The starting design is a helical minibinder modelled against a PARP catalytic domain-containing protein from Mortierellaceae.

Target sequence: MPLKYLHLELLTKASPEYAEHCDKFESFQLIDLFKIHYSNTETRQSGGQGAWSEPIYFHGTWSCGCIGTSRAQDGTSASVLIPTNDWCKTEHCATRGILREGHRLEHVVCDIQGHFFSNYIHVAIEYAWNKHAFMGLGCEPSQQLYPLFLCKARNVQHRPSNPSYEYVNSDEDIIPCYLAIVRHWV

Starting design: MLTLEEEVEEIAEAIAEFLEEMMEEFPEYKERFQKLYDKLDEVMETDVKKAMQVVFQMGKGADKLKMAIKSPEKFKEELEKLEEAMDNPKPYQR

The predicted pose of the binder on its target:
């Protein structure tokens, strides 16, 4: 059963929930941290078997450019805009797909059918890409922004040859809890 | 609204233009960039999901090369990483 998206909640730096997670991003600059609200999160959490982790697993993925645009520079703090009027220009945006429905195996391109992630941010960031940054040919800060999901999972497995490369075999065994927008340091 | 095939083609065209620019800018790496260009052409003739996987990794690698363009050692390192990624494409989730 897919997750059913409601909205993103921007966590302010004063929030206890922001403080709980902000150090997980190490040397990467955390631009914005959004809490993801689904209508059926508790249904997924209570169903199936296995204990849920804390939200410690990073999932890096592709963005069509719908996320990662800086806000106005008119003396207010810059922040990433979520393009509410211009969500995505393609139905194939991975960031949008995960936000709307959670992780879905039917959208995975891999030899092993699974949802891949890592509790090590340096591994997960290598899967993150922002099409807008590439197409804009930019060195602009907003064009170098990367989406990362911070997830909880259960029944996590490891590839034998790469223990920092984790996965689950079911849509029901992962929940994206936060969407982080990060800038890779130069 | 672009189809998946149109999306992949748009990115591939931008990558091809970038690779051509790199062959001109860095003649010492011309054969290596030509190999990447040939890989791009090859993958565009395959299943669109396979093409998408490779094209997005090339786009990521191209971004890293652009960021490293003024550092010869970092540029060389990122080119090596991109070449290795083309032999072992990472999982992609749409």
């Amino acid at each position: 059963m897919p997750l059913k998206y409601l909205h993103l909640e921007l966590l302010t730096k004063a929030s206890p929930e922001y403080a709980e997670h902000c150090d997980k991003f190490e040397s990467f600059q955390l631009i914005d941290l959004f809490k993801i609200h689904y209508s059926n999160t508790e249904t997924r959490q209570s169903g199936g078997q296995g204990a849920w982790s804390e939200p410690i697993y990073f999932h890096g993925t592709w963005s069509c450019g719908c996320i990662g645009t800086s806000r106005a520079q008119d003396g207010t703090s810059a922040s990433v805009l979520i393009p509410t009027n211009d969500w995505c220009k393609t139905e194939h945006c991975a960031t949008r797909g995960i936000l709307r429905e959670g992780h879905r195996l039917e959208h995975v391109v891999c030899d092993i059918q699974g949802h891949f992630f890592s509790n090590y941010i340096h591994v997960a960031i290598e899967y993150a890409w922002n099409k807008h940054a590439f197409m804009g040919l930019g060195c602009e800060p907003s064009q170098q922004l990367y989406p990362l999901f911070l997830c909880k999972a259960r029944n996590v497995q490891h590839r034998p040859s790469n223990p920092s490369y984790e996965y689950v075999n079911s849509d029901e065994d992962i929940i994206p809890c936060y969407l982080a927008i990060v800038r890779h340091w130069v | 609204m672009l189809t998946l095939e149109e999306e992949v083609e748009e990115i591939a065209e931008a990558i091809a233009e970038f690779l051509e620019e790199m062959m001109e800018e860095f003649p010492e790496y011309k054969e290596r960039f030509q190999k990447l260009y040939d890989k791009l052409d090859e993958v565009m003739e395959t299943d669109v999901k396979k093409a998408m996987q490779v094209v997005f990794q090339m786009g990521k690698g191209a971004d890293k090369l652009k960021m490293a363009i003024k550092s010869p050692e970092k540029f060389k390192e990122e080119l090596e990483k991109l070449e290795e990624a083309m032999d072992n494409p990472k999982p992609y989730q749409r």

The binder's first helix lies across the target's H92, K131, F134 and M135, with binder E7 and E10 both forming salt bridges to K131. Its third helix covers target W62 and W129, and its tail, residues 90 to 94, runs alongside target H107 to C110.

Every structure and binding outcome here is computed, and nothing has been measured. In each round, a script makes substitutions in the template, the best design so far.

Q: What happens when the binder takes L4M, I15V and K64Y?

A: Predicted binding is about unchanged, so the template stays. In the first helix, M4 still rests on target H92 but loses the backbone hydrogen bond, and V15 still meets target F134. In the third, Y64 trades a salt bridge with target E126 for packing there and a hydrogen bond to target H184. These changes may offset one another.

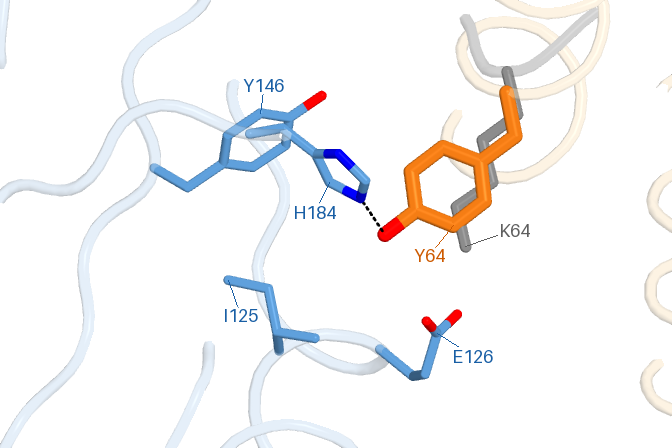
K64Y near target E126 and H184, with the old side chain gray, the new one orange and target residues blue. These views use one predicted model apiece and draw its polar contacts as dashes; the text counts only contacts that most of the models share.

Q: How do M1F and P91W, near opposite ends of the binder, fare?

A: They are predicted to weaken binding and are dropped. In the template, M1 lies on target K89, T90 and E91, while P91 nestles against target C110, F116 and Y165. The variant cannot be placed reliably. Either aromatic ring may be too bulky, and losing proline may loosen the tail.

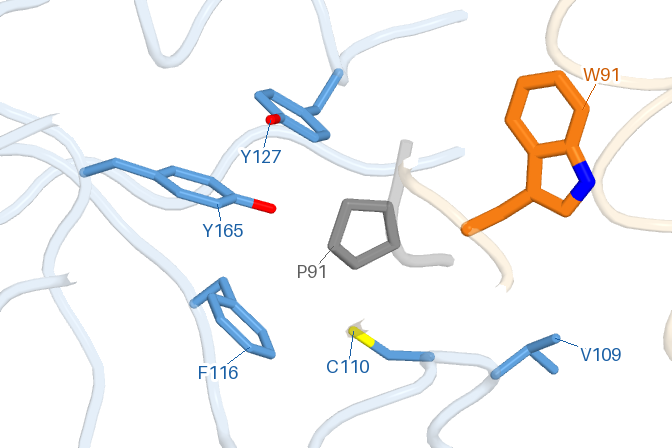
P91W overlaid on the template's pose, near target C110, F116 and Y165.

Q: What about Q57N, K60S and K90Y?

A: This is a large predicted gain, and the variant becomes the template. In the tail, lysine only packed on target Y127, whereas Y90 also reaches target H59 and hydrogen-bonds to the backbone of target G60. In the third helix, S60 bonds to the backbone of target E126 instead of I125 and A128, while position 57 has no steady contact either way. Tyrosine's ring and hydroxyl plausibly suit this aromatic patch, but the pose also shifts, so no single substitution can be credited.

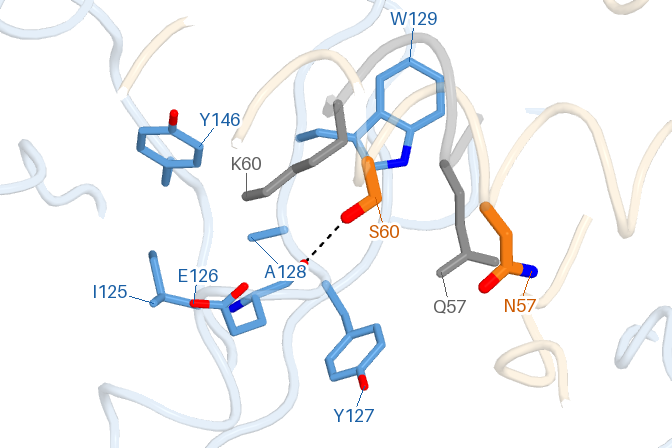
K60S and Q57N, with target I125 through W129.

Q: Next come E7N, E21M and F56Y. What do they do?

A: They are computed to be strongly unfavorable, and the template stands. No trustworthy pose emerges. Asparagine lacks the charge that pairs binder E7 with target K131, and Y56 adds a hydroxyl where phenylalanine packs on target W62 and W129. Either could be costly. Binder E21 has no steady contact to lose.

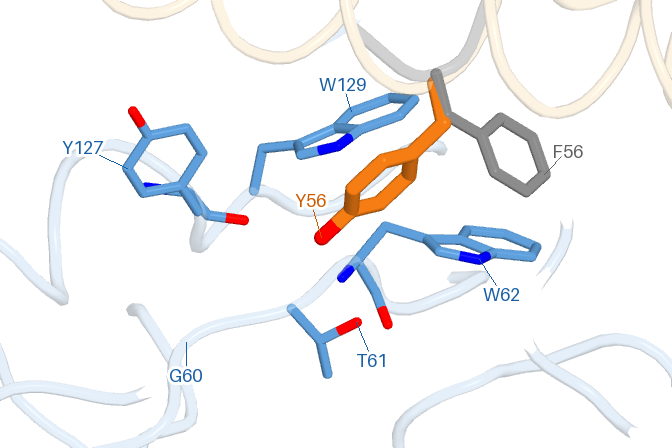
F56Y overlaid on the template's pose, near target W62 and W129.

Q: How does the binder respond to E7G with R94M?

A: It scores far below the template, which is kept. The variant's placement is uncertain. Glycine removes the side chain with which binder E7 engages target W62, T90 and K131, and it can destabilize a helix. Binder R94 lies against target H107 and V109, and methionine could in principle keep its backbone bond to H107. Position 7 is a suspect, though not isolated.

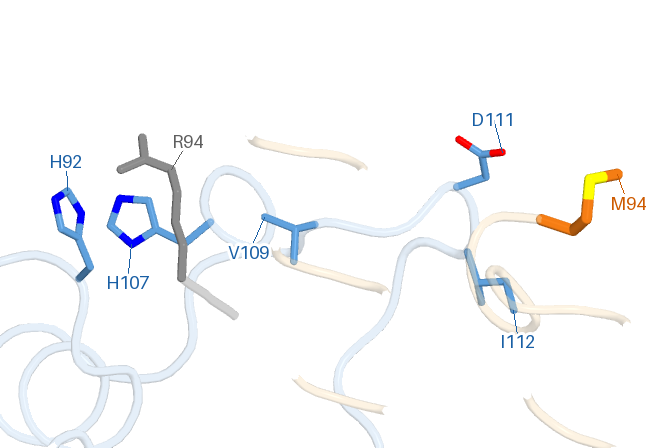
R94M overlaid on the template's pose, near target H107 and V109.

Q: What follows from E21D, F56M and K74R?

A: The prediction hardly moves, and none is adopted. Binder M56 keeps phenylalanine's packing on target W62 and W129 and the backbone bond to W129, suggesting that a flexible hydrophobic chain can replace the ring. R74, in the fourth helix, picks up target W185, while D21 stays clear of the target.

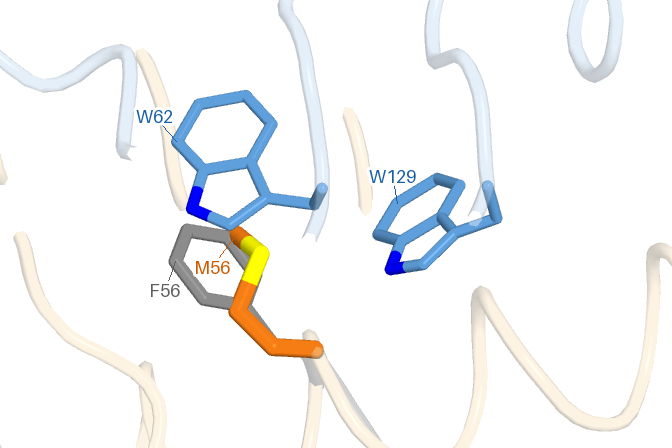
F56M beside target W62 and W129.

Q: Do E17D and Q53M change anything?

A: The variant scores level with the template and is set aside. Binder position 17 makes no steady contact as either acid. In the third helix, M53 packs on target C110 just as glutamine does, so the amide seems dispensable.

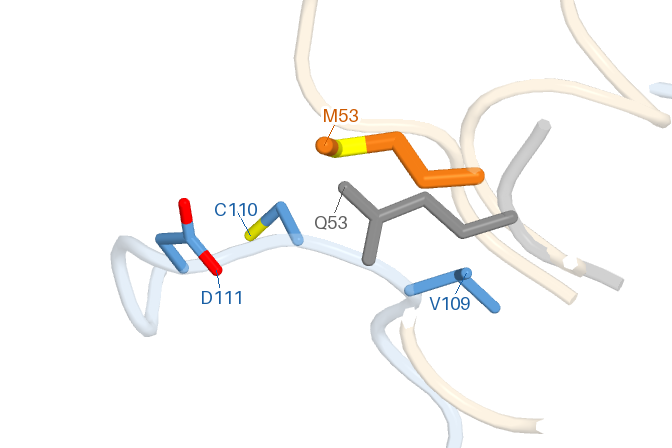
Q53M with target V109, C110 and D111.

Q: What is the effect of E10Y, E17M and K64L?

A: They are predicted to impair binding severely and are discarded. The model finds no dependable pose. Tyrosine cannot keep binder E10's salt bridge to target K131, nor leucine the side-chain bond from binder K64 to the backbone of target A128. Binder E17 has no steady partner. Since an earlier variant tolerated Y64, the lost salt bridge is a reasonable but unproven explanation.

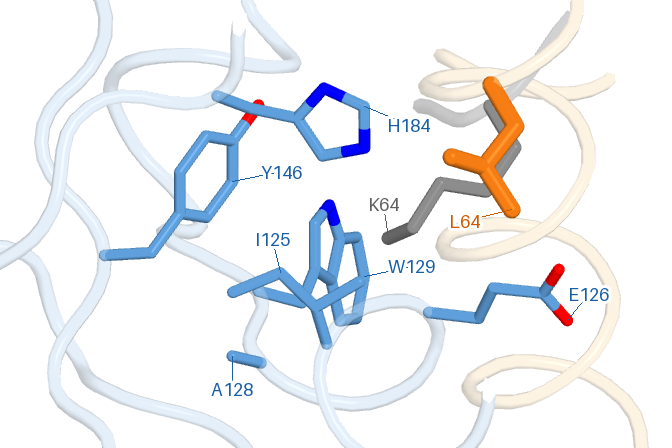
K64L near target E126, A128 and W129.

Q: How do A14G and E21K, both in the first helix, turn out?

A: There is no clear predicted change, so the template carries on. Binder A14 rests its methyl group on target F134, while glycine only grazes F134 and M135. That small contact appears expendable. Binder position 21 remains out of contact with its charge reversed.

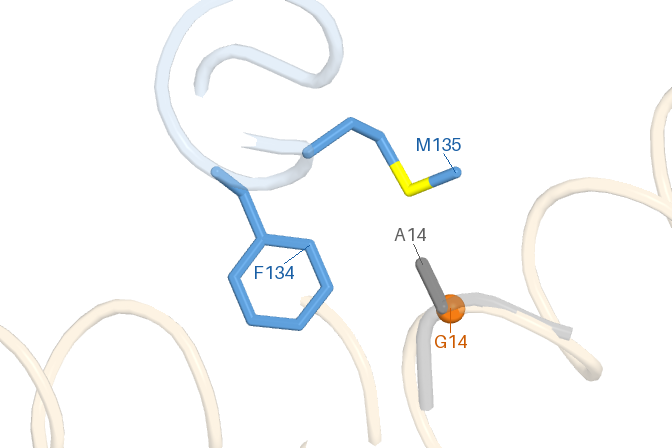
A14G beside target F134 and M135.

Q: What comes of T3R and Q93M?

A: The pair brings a large predicted loss and is not kept. No convincing pose is found. Binder T3 merely brushes target H92, but Q93 sits against target I98 and H107 and hydrogen-bonds to the backbone of target R104. Methionine has similar length without the amide, which may explain the loss, although R3 could contribute.

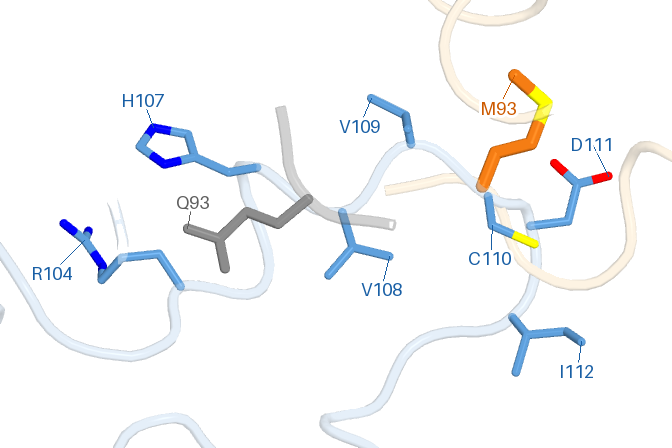
Q93M overlaid on the template's pose, near target R104 and H107.

Q: Where do K49L, F56V and Y92L leave the design?

A: It scores below the template, which remains in place. Binder L92 keeps the backbone pairing with target V109 and packs on target W62, but loses tyrosine's packing and hydrogen bonds at target Y127 and W129. V56 still touches both target tryptophans, though without the backbone bond to W129. Closer packing of binder L49 on V109 apparently cannot compensate.

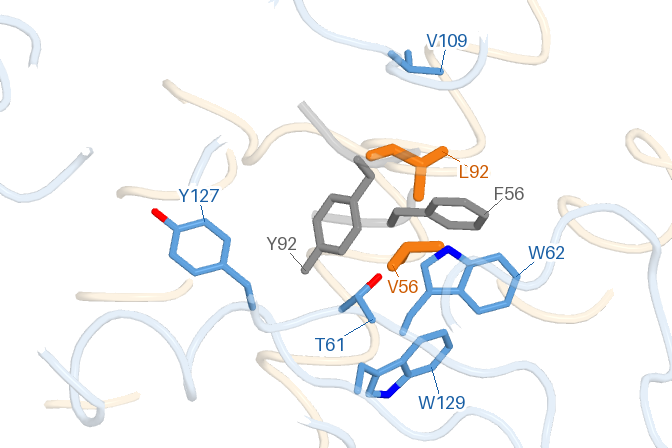
Y92L and F56V among target W62, V109, Y127 and W129.

Q: What if S60K restores the lysine, together with K74L?

A: The combination is predicted to strengthen binding and becomes the template. Binder K60 gives up serine's bond to the backbone of target E126 and packs on target Y127 as well as W129. L74 reaches target V186, where lysine had no steady contact. Added nonpolar contact may be the reason, but either substitution could supply it.

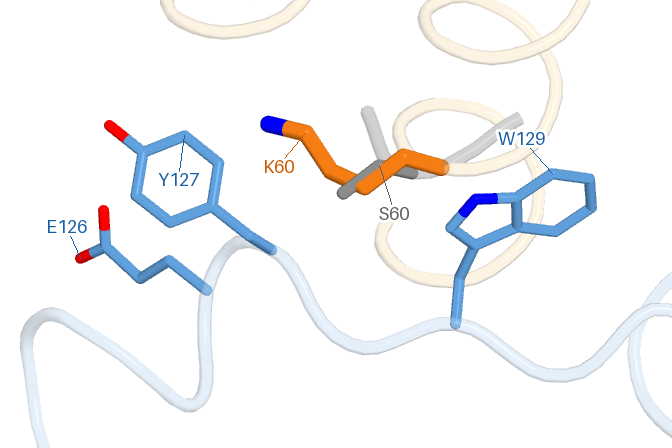
S60K near target E126, Y127 and W129.

Q: How do E7S, K49R and F56L perform?

A: They are computed to be highly unfavorable, leaving the template as it is. The pose is too uncertain to read. Serine is uncharged and too short to mimic binder E7's salt bridge with target K131. Binder K49 only skims target V109, and leucine offers less surface than F56 to target W62 and W129. Their separate effects are unresolved.

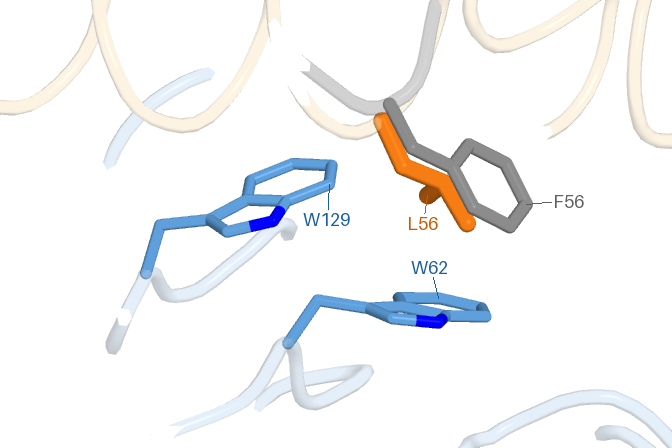
F56L overlaid on the template's pose, near target W62 and W129.

Q: And F56L combined with F33L and K60S?

A: This set is predicted to improve binding and is carried forward as the template. Binder L56 keeps target W62 and the backbone bond to W129, though it no longer packs on W129. S60 regains its bond to the backbone of target E126, and binder K66 re-engages target F134. L33, in the second helix, has no steady target contact. Leucine is evidently acceptable at 56. Both directions of the swap at 60 have now accompanied predicted gains, so neither residue is clearly superior.

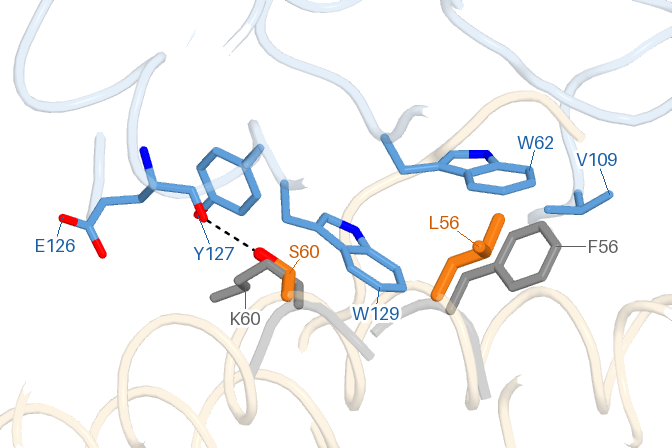
F56L and K60S with target W62, E126 and W129.

Q: What do E7S, V8I and K49R do to this template?

A: The variant scores far below it and is dropped. Binder S7 only brushes target H92 and K131, having lost glutamate's salt bridge, its bond to target T90 and its packing on target W62. Binder R49 loses hold of target V109, and position 8 has no steady contact before or after. The losses at 7 look the likeliest cause.

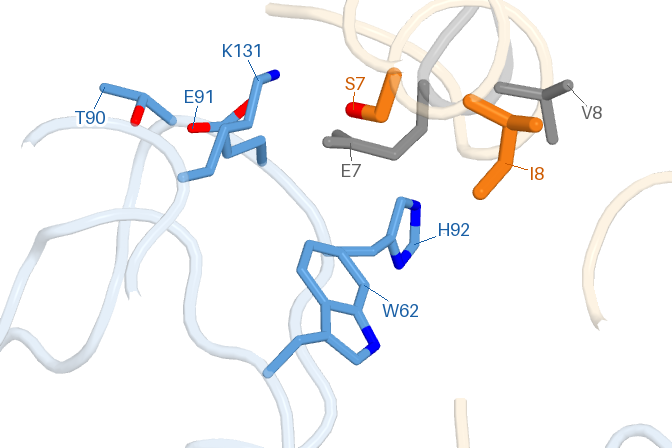
E7S and V8I near target W62, T90 and K131.

Q: What about E7S and K49R with T46S?

A: The result is a predicted loss, and the template holds. Binder S7 keeps a hydrogen bond to target T90, and R49 bonds to the backbone of target V108, while loop position 46 stays out of contact. Those bonds may soften the loss, but the salt bridge to target K131 is again missing. Because E7S always comes with K49R, their effects cannot be separated.

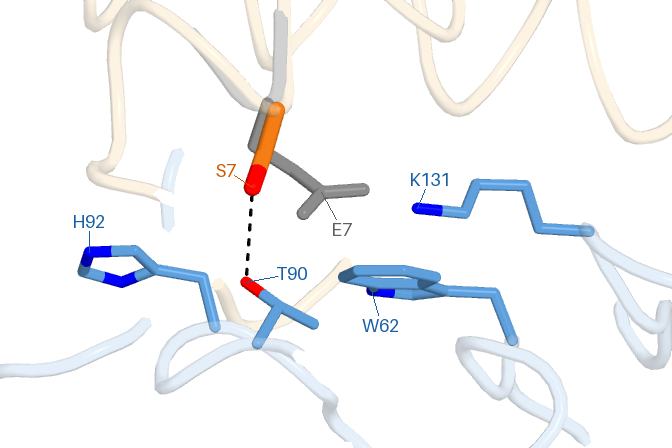
E7S with target W62, T90, H92 and K131.

The best design overall comes from round 14. It carries F33L, F56L, Q57N, K60S, K74L and K90Y, scores far above the start and has a confidently predicted interface.

Final design: MLTLEEEVEEIAEAIAEFLEEMMEEFPEYKERLQKLYDKLDEVMETDVKKAMQVVLNMGSGADKLKMAIKSPELFKEELEKLEEAMDNPYPYQR

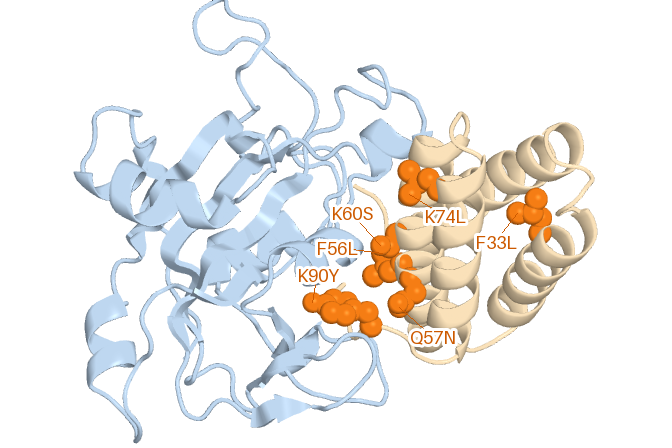
The final complex, with the target pale blue, the binder pale orange and side chains that differ from the start as orange spheres.

The predictions favor acidic side chains at binder positions 7 and 10, facing target K131. Every variant replacing either glutamate scores lower, though always with other substitutions present. At binder 56, they favor a hydrophobic side chain against target W62, with phenylalanine, methionine and leucine all workable. Binder 60 accepts serine or lysine beside target W129, and leucine at 74 accompanies a predicted gain.

In the binder's tail, they favor tyrosines at 90 and 92, which combine packing around target Y127 with hydrogen bonds to the target backbone. They also favor keeping compact P91, the amide of Q93, and R94 against target H107.

The changes to avoid, on these predictions, are those seen only in lower-scoring variants: removing the charges opposite target K131, placing bulky aromatics at binder 1 or 91, using tyrosine or valine at 56, and stripping the tail of its hydrogen-bonding side chains.